# Nanobody variants against a DUF465 domain-containing protein from Rhodobacterales

Target, the DUF465 domain-containing protein: MWRTLPMAEMMHEIADDFPEFADKLTTMREADTGFAEKLAEYDLLNKKVIEAETREKPTHHFREEALKKKRALLKDEIYTVLSA

Starting nanobody binder, numbered sequentially along its chain: AVQLQASGGGFVQPGGSLRLSCAASGFNFSSFDMGWFRQAPGKEREFVSAINGDDGSTYYADSVKGRFTISRDNSKNTVYLQMNSLRAEDTATYYCAAGLFDNKDPDDPSEYYYWGQGTQVTVSS

The two are predicted to dock like this:
């Protein structure tokens, strides 16, 4: 069974960074399943980064940095799609 | 769309071996942790094995330690489960899943966001 994080939280964060794309974000999320999946993926990564930041284990530190890098790369991919 | 396609199941005698594969598409496979779960008819789904996407750390349920080996090949977007010394109790549908787990919760199904349709493994004398 599929599980999707709330898109409203994700759209709020992206809209803050890219207000000029607010309408396109809404339109493409509904029209393009691949893009919607990228948004959901970003939301998952963001949730896990926030959870990792509250942990104290050394293993969690290295994983936290890896998750932050994955989030940054995915955000760049999203921007590339929006600006095309 | 996200797809996890599990294969490699079948009928095998006790003591036999099978290798399961799970091919992934529609998401960035190398960014995710992968797991295997199983469910026999009338029983609860149970954790089998998982592999961390960052450092390759592996995790196993006590019931399969020493008999099963999980691995992944990011170039093929595929996770594998090598099952040796199979027993009747291993009979189940085996599901692969993708998620983002903490090292302390690889067995928590709520940490897995994408699930495959499963492949049947039947161990019978």
């Amino acid at each position: 069974m599929w599980r999707t994080l709330p898109m409203a939280e994700m759209m709020h964060e992206i809209a803050d960074d890219f207000p000029e794309f607010a309408d396109k974000l809404t339109t493409m999320r509904e029209a393009d399943t691949g893009f919607a999946e990228k948004l959901a993926e970003y939301d998952l990564l963001n949730k896990k980064v926030i959870e990792a930041e509250t942990r104290e284990k050394p293993t969690h530190h290295f994983r936290e940095e890896a998750l932050k890098k994955k989030r940054a790369l995915l955000k760049d991919e999203i921007y590339t799609v929006l600006s095309a | 769309a996200v797809q996890l396609q599990a294969s490699g199941g079948g009928f095998v005698q006790p003591g036999g071996s099978l290798r399961l594969s799970c091919a992934a598409s529609g998401f960035n496979f190398s960014s995710f942790d992968m797991g295997w779960f199983r469910q026999a008819p009338g029983k609860e789904r149970e954790f089998v094995s998982a592999i961390n996407g960052d450092d390759g750390s592996t995790y196993y349920a006590d019931s399969v330690k020493g008999r099963f080996t999980i691995s992944r090949d990011n170039s093929k977007n595929t996770v594998y489960l090598q099952m040796n010394s199979l027993r009747a109790e291993d009979t189940a549908t085996y599901y692969c899943a993708a998620g983002l787990f903490d090292n302390k919760d690889p067995d928590d199904p709520s940490e897995y966001y994408y699930w495959g349709q499963g492949t049947q493994v039947t161990v019978s004398s």

All structures and binding effects here are model predictions, and experiments might show otherwise.

Step 1. Carrying Gly53 to Ser and Lys104 to Asp, the binder is predicted to attach more firmly than the starting design. In CDR2, Gly53 has no stable contact, whereas Ser53 hydrogen-bonds to target Arg63 and Lys70. Position 104, in CDR3, makes no lasting contact before or after. The new hydrogen bonds plausibly help, but their effect cannot be separated from the charge reversal. Both edits are kept, and this variant becomes the current lead.

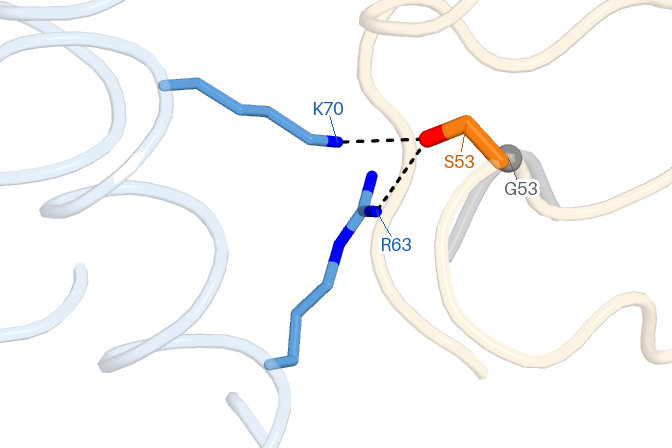
Gly53 to Ser beside target Arg63 and Lys70, with the old residue in gray, the new in orange and target residues in blue. Each close-up shows one of several predicted models, with close polar atoms joined by dashes; the discussion ignores those that don't recur across predictions.

Step 2. Once Pro109 to Tyr and Tyr112 to Trp are introduced, the modelled interaction stays about the same as in the current lead. Neither CDR3 position engages the target consistently, with either the old or the new residue, so the larger rings appear to add nothing to the interface. The edits are not kept.

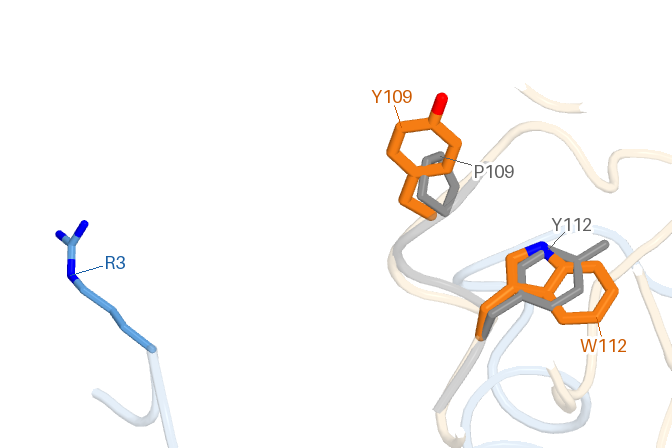
Pro109 to Tyr and Tyr112 to Trp, shown with target Arg3.

Step 3. After Asn28 to Thr and Ser31 to Thr, both in CDR1, the binder is expected to bind more tightly. Asn28 touches and hydrogen-bonds to target Glu41, while Thr28 holds it through both side-chain and backbone hydrogen bonds. Thr31 keeps the backbone hydrogen bond to target Lys70 but packs against target Leu45 instead of that lysine, a nonpolar setting suited to threonine's extra methyl group. Binder Phe27 also gains contact with target Glu37, and binder Phe32 and Leu100 with target Leu44. Either edit could be responsible, and both enter the current lead.

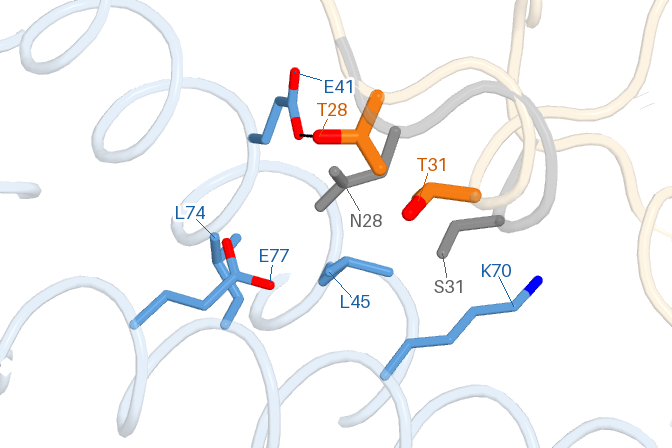
Asn28 to Thr and Ser31 to Thr, with target residues including Glu41, Leu45 and Lys70.

Step 4. For the Phe32 to Gly variant, the predicted affinity declines sharply. This CDR1 ring lies against target Glu41 and Leu44, and glycine has no side chain to replace it. Binder Phe27 and Tyr114 also lose target Glu37, and binder Thr31 loses target Leu45, suggesting that the ring both covers the helix and helps seat other residues. Phe32 is retained.

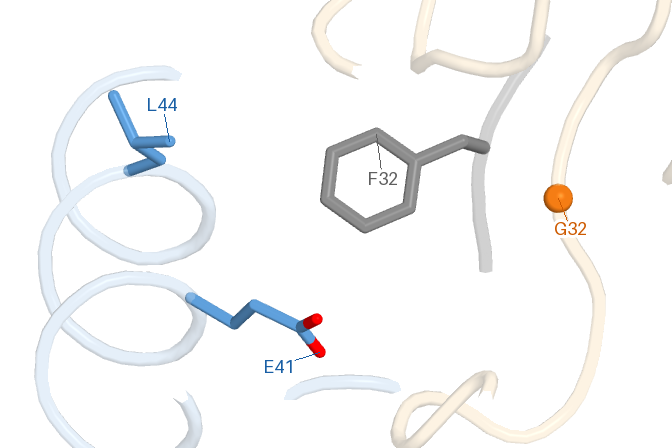
Phe32 to Gly beside target Glu41 and Leu44.

Step 5. Computationally, the binder carrying Asp33 to Gly and Tyr113 to His compares unfavorably with the current lead. Glycine removes the CDR1 salt bridge to target Arg63, while His113 in CDR3 still rests on target Leu44, as tyrosine does. The binder shifts on the target, and although some new contacts form, its Asp54 also loses a bridge to Arg63. Poorer charge pairing at that arginine is a likely cause, but the smaller ring may contribute. Neither edit is kept.

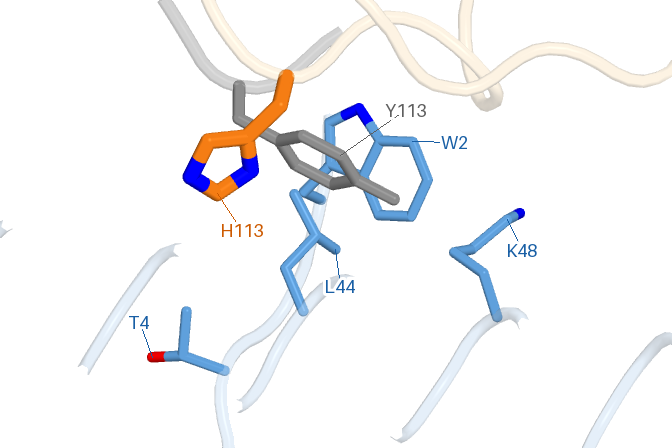
Tyr113 to His, with target Trp2, Thr4, Leu44 and Lys48.

Step 6. With Asp54 to Met in place, the binder is predicted to underperform the current lead. Asp54, in CDR2, forms salt bridges with target Arg63 and Lys70 and touches target Ala66. Methionine lies along target Ala66, Leu67 and Lys70 but carries no charge. The wider packing apparently fails to repay the lost bridges, even though binder Asp102 now pairs with Arg63. The edit is dropped.

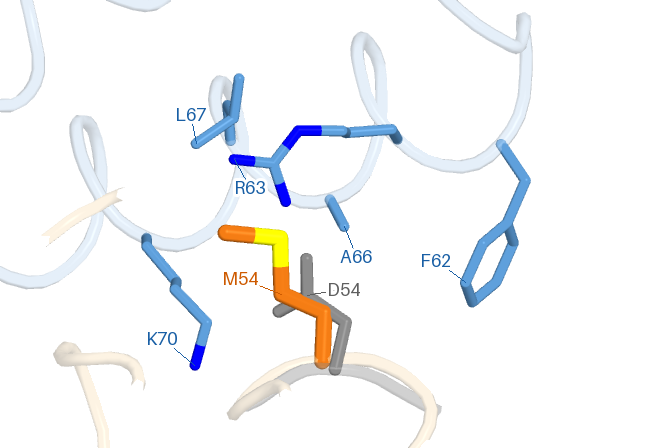
Asp54 to Met, with target Phe62, Arg63, Ala66, Leu67 and Lys70.

Step 7. Carrying Asn52 to Phe and Glu111 to Gly, the binder is expected to attach far less firmly. Asn52, in CDR2, only grazes target Arg63, and phenylalanine finds no stable partner. In CDR3, glycine abolishes the salt bridge from Glu111 to target Lys48. That bridge is the more evident loss, though a cost from the bulky ring cannot be excluded. The current lead stands.

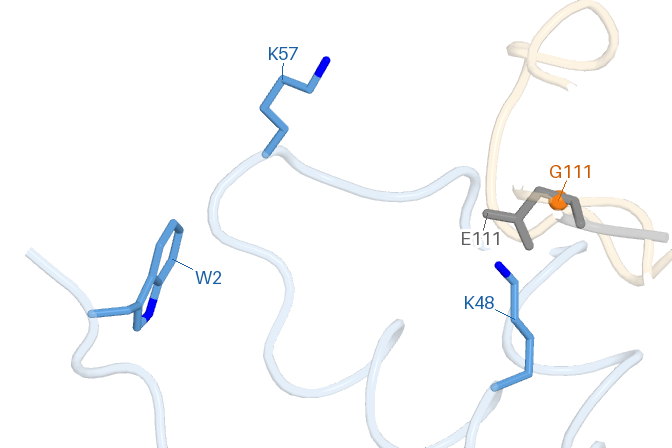
Glu111 to Gly, with target Trp2, Lys48 and Lys57.

Step 8. Once Ser30 to Asp and Asp54 to Glu are introduced, the computed interaction weakens. Ser30, in CDR1, has a marginal contact with target Lys70 that aspartate lacks. Glu54 still pairs with target Arg63 and touches target Ala66, but no longer bridges to Lys70. Its extra methylene may leave the charge poorly placed to serve both basic residues, although the edit at position 30 could also matter. Both are discarded.

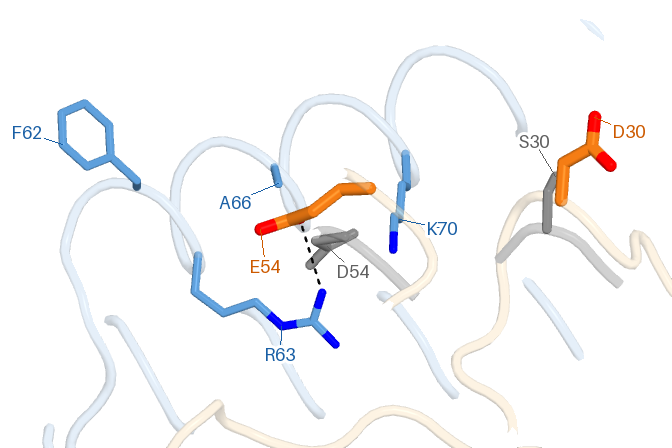
Asp54 to Glu and Ser30 to Asp, with target Phe62, Arg63, Ala66 and Lys70.

Step 9. After Asn103 to Leu, the binder is predicted to bind more tightly. This CDR3 asparagine merely brushes target His60 and Arg63, whereas leucine packs against Arg63. An arginine offers a hydrocarbon stem and a flat face as well as a charge, so leucine probably adds close packing while binder Asp33 and Asp54 keep their salt bridges. The edit joins the current lead.

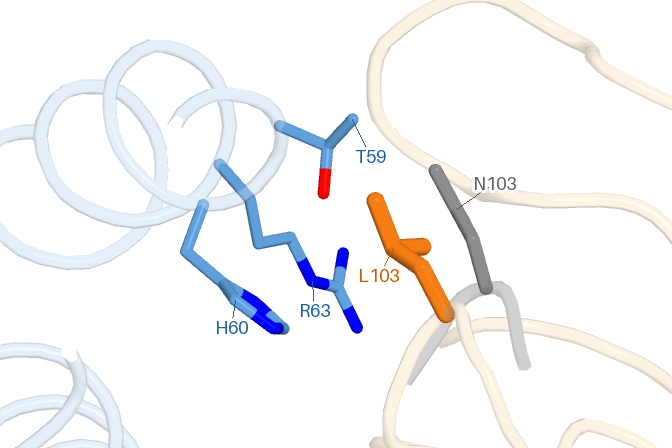
Asn103 to Leu beside target Thr59, His60 and Arg63.

Step 10. For the Asp54 to Ile variant, the modelled affinity falls steeply. Isoleucine sits against target Arg63 and Ala66, but the salt bridges to target Arg63 and Lys70 are gone. As with methionine, nonpolar contact seems a poor substitute for a carboxylate between two positive charges. Asp54 stays.

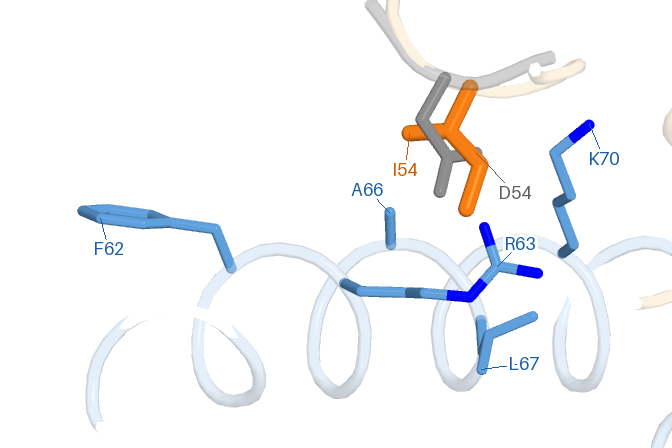
Asp54 to Ile, with target residues including Arg63, Ala66 and Lys70.

Step 11. Computationally, the binder carrying Asp33 to Ser and Asp102 to Leu compares very unfavorably with the current lead. The edits remove two acids: Asp33, which pairs with target Arg63, and Asp102 in CDR3, which pairs with Arg55 in a target loop. The variant cannot be placed reliably on the target, so its contacts are unknown and the lost charges are only a probable explanation. Neither edit is adopted.

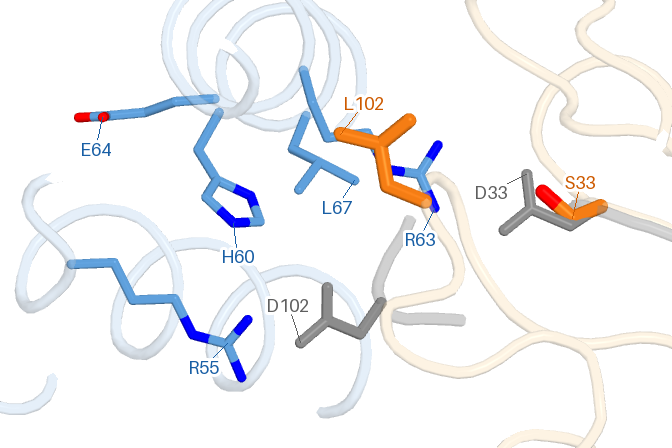
Asp102 to Leu and Asp33 to Ser, overlaid on the earlier design's pose, with target residues including Arg55, His60 and Arg63.

Step 12. With Gly26 to Val and Phe32 to Glu in place, the binder is predicted to fall far short of the current lead. Of these CDR1 residues, Gly26 scarcely reaches target Glu37, while Phe32 covers target Glu41 and Leu44. No dependable binding arrangement emerges for the variant. Replacing the ring with an acid near Glu41 could both remove packing and add repulsion, in keeping with step 4, but the share due to valine is unresolved. The pair is dropped.

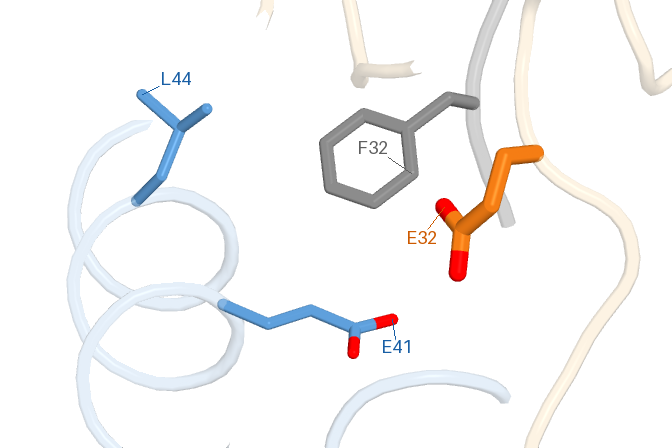
Phe32 to Glu, shown with target Glu41 and Leu44.

Step 13. Carrying Asp54 to Ser, the binder is expected to attach much less firmly. Serine offers a hydrogen bond to target Lys70 in place of salt bridges to that lysine and target Arg63. Binder Leu103 also comes off Arg63, while binder Asp102 gains a bridge to target Lys48. Small size and polarity thus seem insufficient here without the negative charge. The current lead is unchanged.

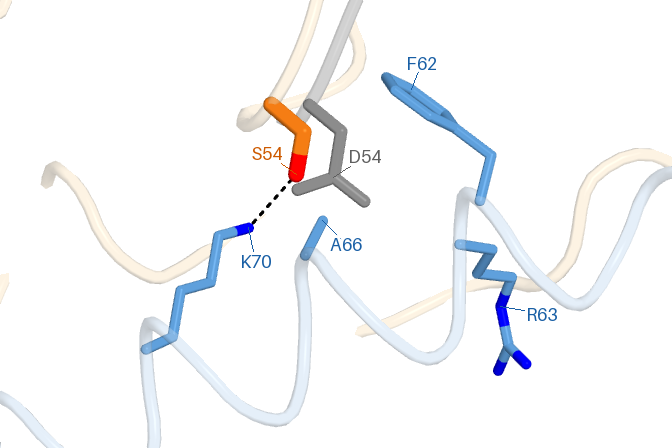
Asp54 to Ser, with target Phe62, Arg63, Ala66 and Lys70.

Step 14. Once Gly26 to Tyr and Phe27 to Asp are introduced, the predicted interaction weakens greatly. Tyr26 trades a faint contact with target Glu37 for a hydrogen bond to target Lys38. Asp27 gives up the ring's packing against Glu37 and lies near the like charge of target Glu77. Binder Thr28 loses its hydrogen bonds to target Glu41, and binder Thr31 leaves target Leu45, so the pair appears to unseat this stretch of CDR1. Neither edit is kept.

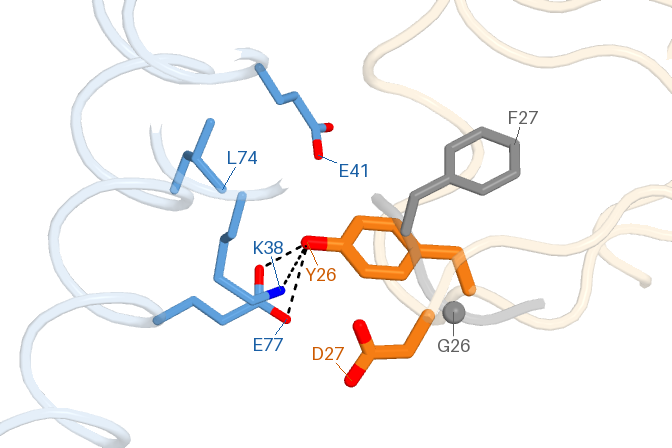
Phe27 to Asp and Gly26 to Tyr, with the old binder overlaid on the new pose beside target Lys38, Glu41, Leu74 and Glu77.

Step 15. After Tyr113 to Trp, the binder is expected to bind more loosely. Both rings rest against target Leu44 from this CDR3 position, so the contacts do not explain the difference. Tyr113 is retained.

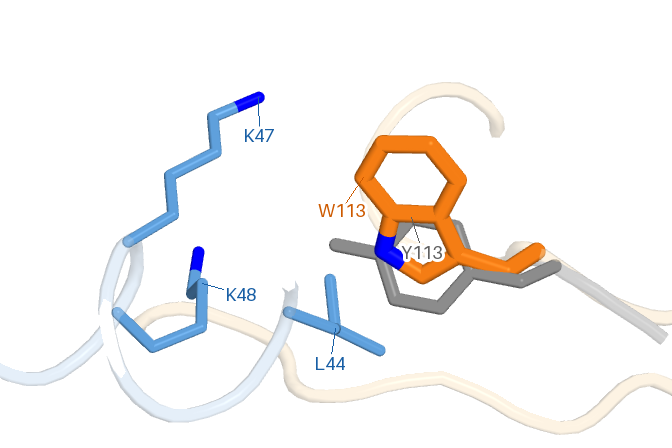
Tyr113 to Trp beside target Leu44, Lys47 and Lys48.

Step 16. For the Asp102 to Asn variant, the computed affinity drops sharply. The salt bridge to target Arg55 gives way to glancing contacts with target Lys48, Lys57, Pro58 and Thr59. Binder Asp104 loses the bridge it makes to target Lys57 in the current lead, and binder Phe27 and Leu103 lose their packing. Since asparagine is nearly the same size as aspartate, the charge is probably what anchors this part of CDR3. The edit is discarded.

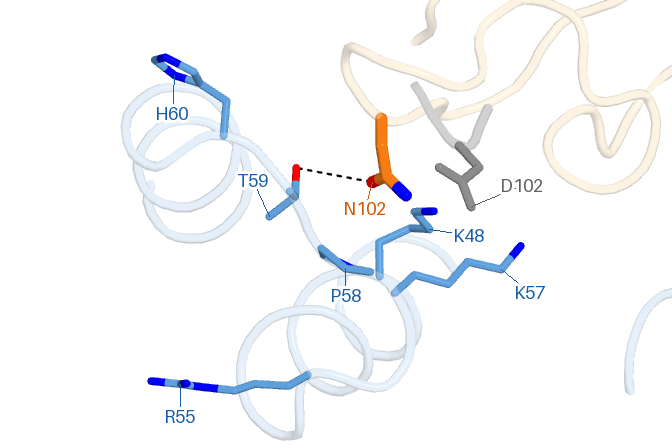
Asp102 to Asn, with target residues including Lys48, Arg55 and Lys57.

Step 17. Computationally, the binder carrying Thr31 to Gln and Glu111 to Trp binds far less favorably than the current lead. Thr31 normally touches target Leu45 and makes a backbone hydrogen bond to target Lys70, while Glu111 pairs with target Lys48. The variant's placement is too uncertain to assign new contacts. Loss of Glu111 is shared with step 7, which suggests that the acid matters, though neither step isolates it. Both edits are set aside.

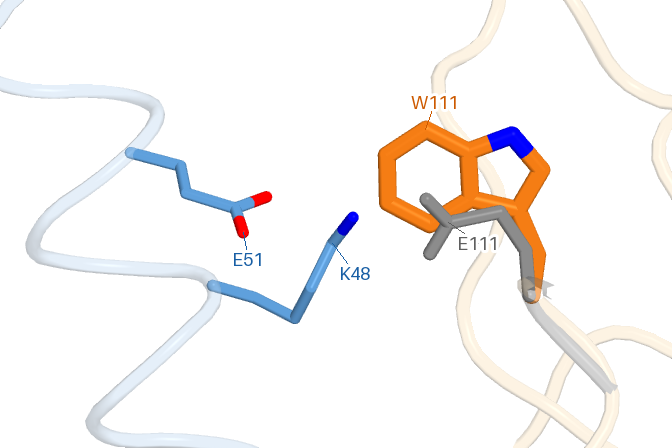
Glu111 to Trp, overlaid on the earlier design's pose, with target Lys48 and Glu51.

Step 18. With Asp33 to Tyr and Leu100 to Glu in place, the binder is predicted to underperform the current lead by a wide margin. Asp33 pairs with target Arg63, and Leu100 in CDR3 nestles among target Leu44, Leu45 and Lys48. No trustworthy pose is found for the variant. Losing a salt bridge and bringing a charge onto a nonpolar patch could each be costly. The current lead stands.

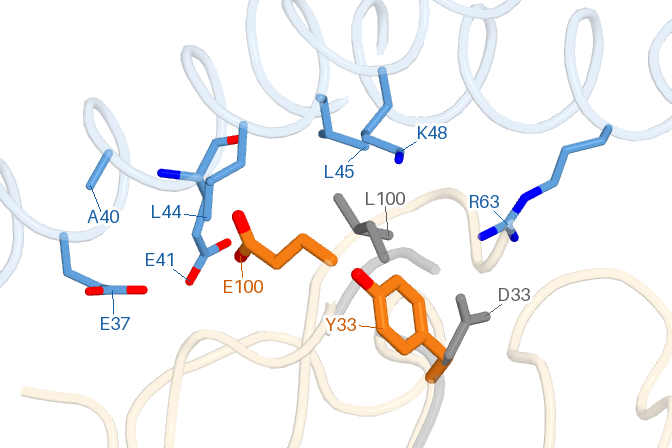
Leu100 to Glu and Asp33 to Tyr, overlaid on the earlier design's pose, with target residues including Leu44, Leu45, Lys48 and Arg63.

Step 19. Carrying Leu100 to Pro and Tyr114 to Trp, the binder is expected to attach far less firmly. Besides its packing, Leu100 makes a backbone hydrogen bond to target Lys48, and Tyr114, also in CDR3, hydrogen-bonds to target Glu37. Proline may distort the loop, and tryptophan lacks the tyrosine hydroxyl, but without a reliable pose for the variant both explanations are tentative. Neither edit is kept.

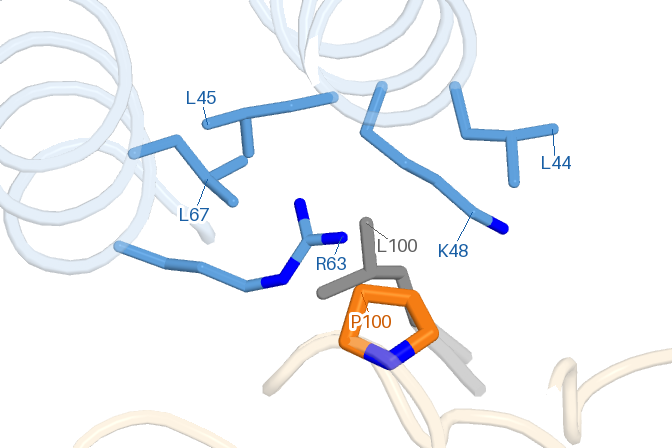
Leu100 to Pro, with target residues including Leu44, Leu45 and Lys48.

The best design overall is the lead from step 9, which carries Asn28 to Thr, Ser31 to Thr, Gly53 to Ser, Asn103 to Leu and Lys104 to Asp. It is predicted to bind far better than the starting design, and its interface is modelled with moderate confidence.

Final binder sequence: AVQLQASGGGFVQPGGSLRLSCAASGFTFSTFDMGWFRQAPGKEREFVSAINSDDGSTYYADSVKGRFTISRDNSKNTVYLQMNSLRAEDTATYYCAAGLFDLDDPDDPSEYYYWGQGTQVTVSS

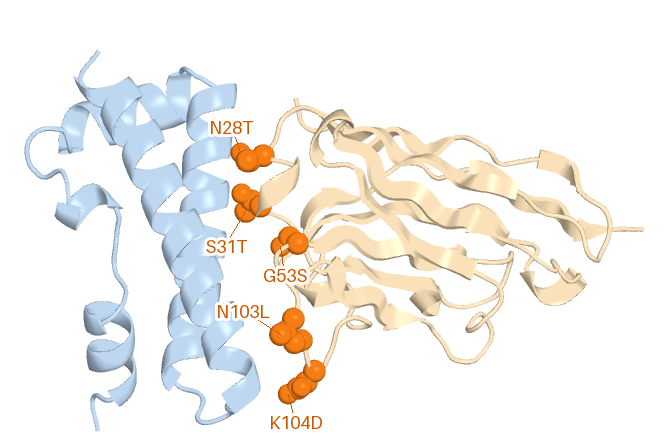
The whole final complex, with the target in pale blue, the binder in pale orange and side chains that differ from the start as orange spheres.

Against this target, the predictions favor a binder that meets the basic residues with well-placed acids. The clearest cases are binder Asp54, between target Arg63 and Lys70, and binder Asp102, opposite target Arg55. Binder Asp33 and Glu111, paired with target Arg63 and Lys48 respectively, also appear valuable, although they are changed only alongside other residues. Binder Ser53 and Asp104, favored as a pair, add a hydrogen bond to target Lys70 and a salt bridge to target Lys57.

The predictions also favor nonpolar cover on the target helix around Leu44 and Leu45, supplied by the binder's aromatic Phe32 and Tyr113 and, on less direct evidence, its aliphatic Leu100. Leucine is preferred to asparagine at binder position 103, against target Arg63. The binder's compact Thr28 and Thr31 together suit target Glu41 and Leu45, while its Phe27 and Tyr114 meet target Glu37.

The edits to avoid, by these predictions, are neutral replacements of binder Asp54 or Asp102, removal of the Phe32 ring, and enlargement of Tyr113 to tryptophan. Paired edits further caution against acids at binder positions 27, 32 and 100, proline at 100, the longer glutamate at 54, and loss of the acid at 33 or 111.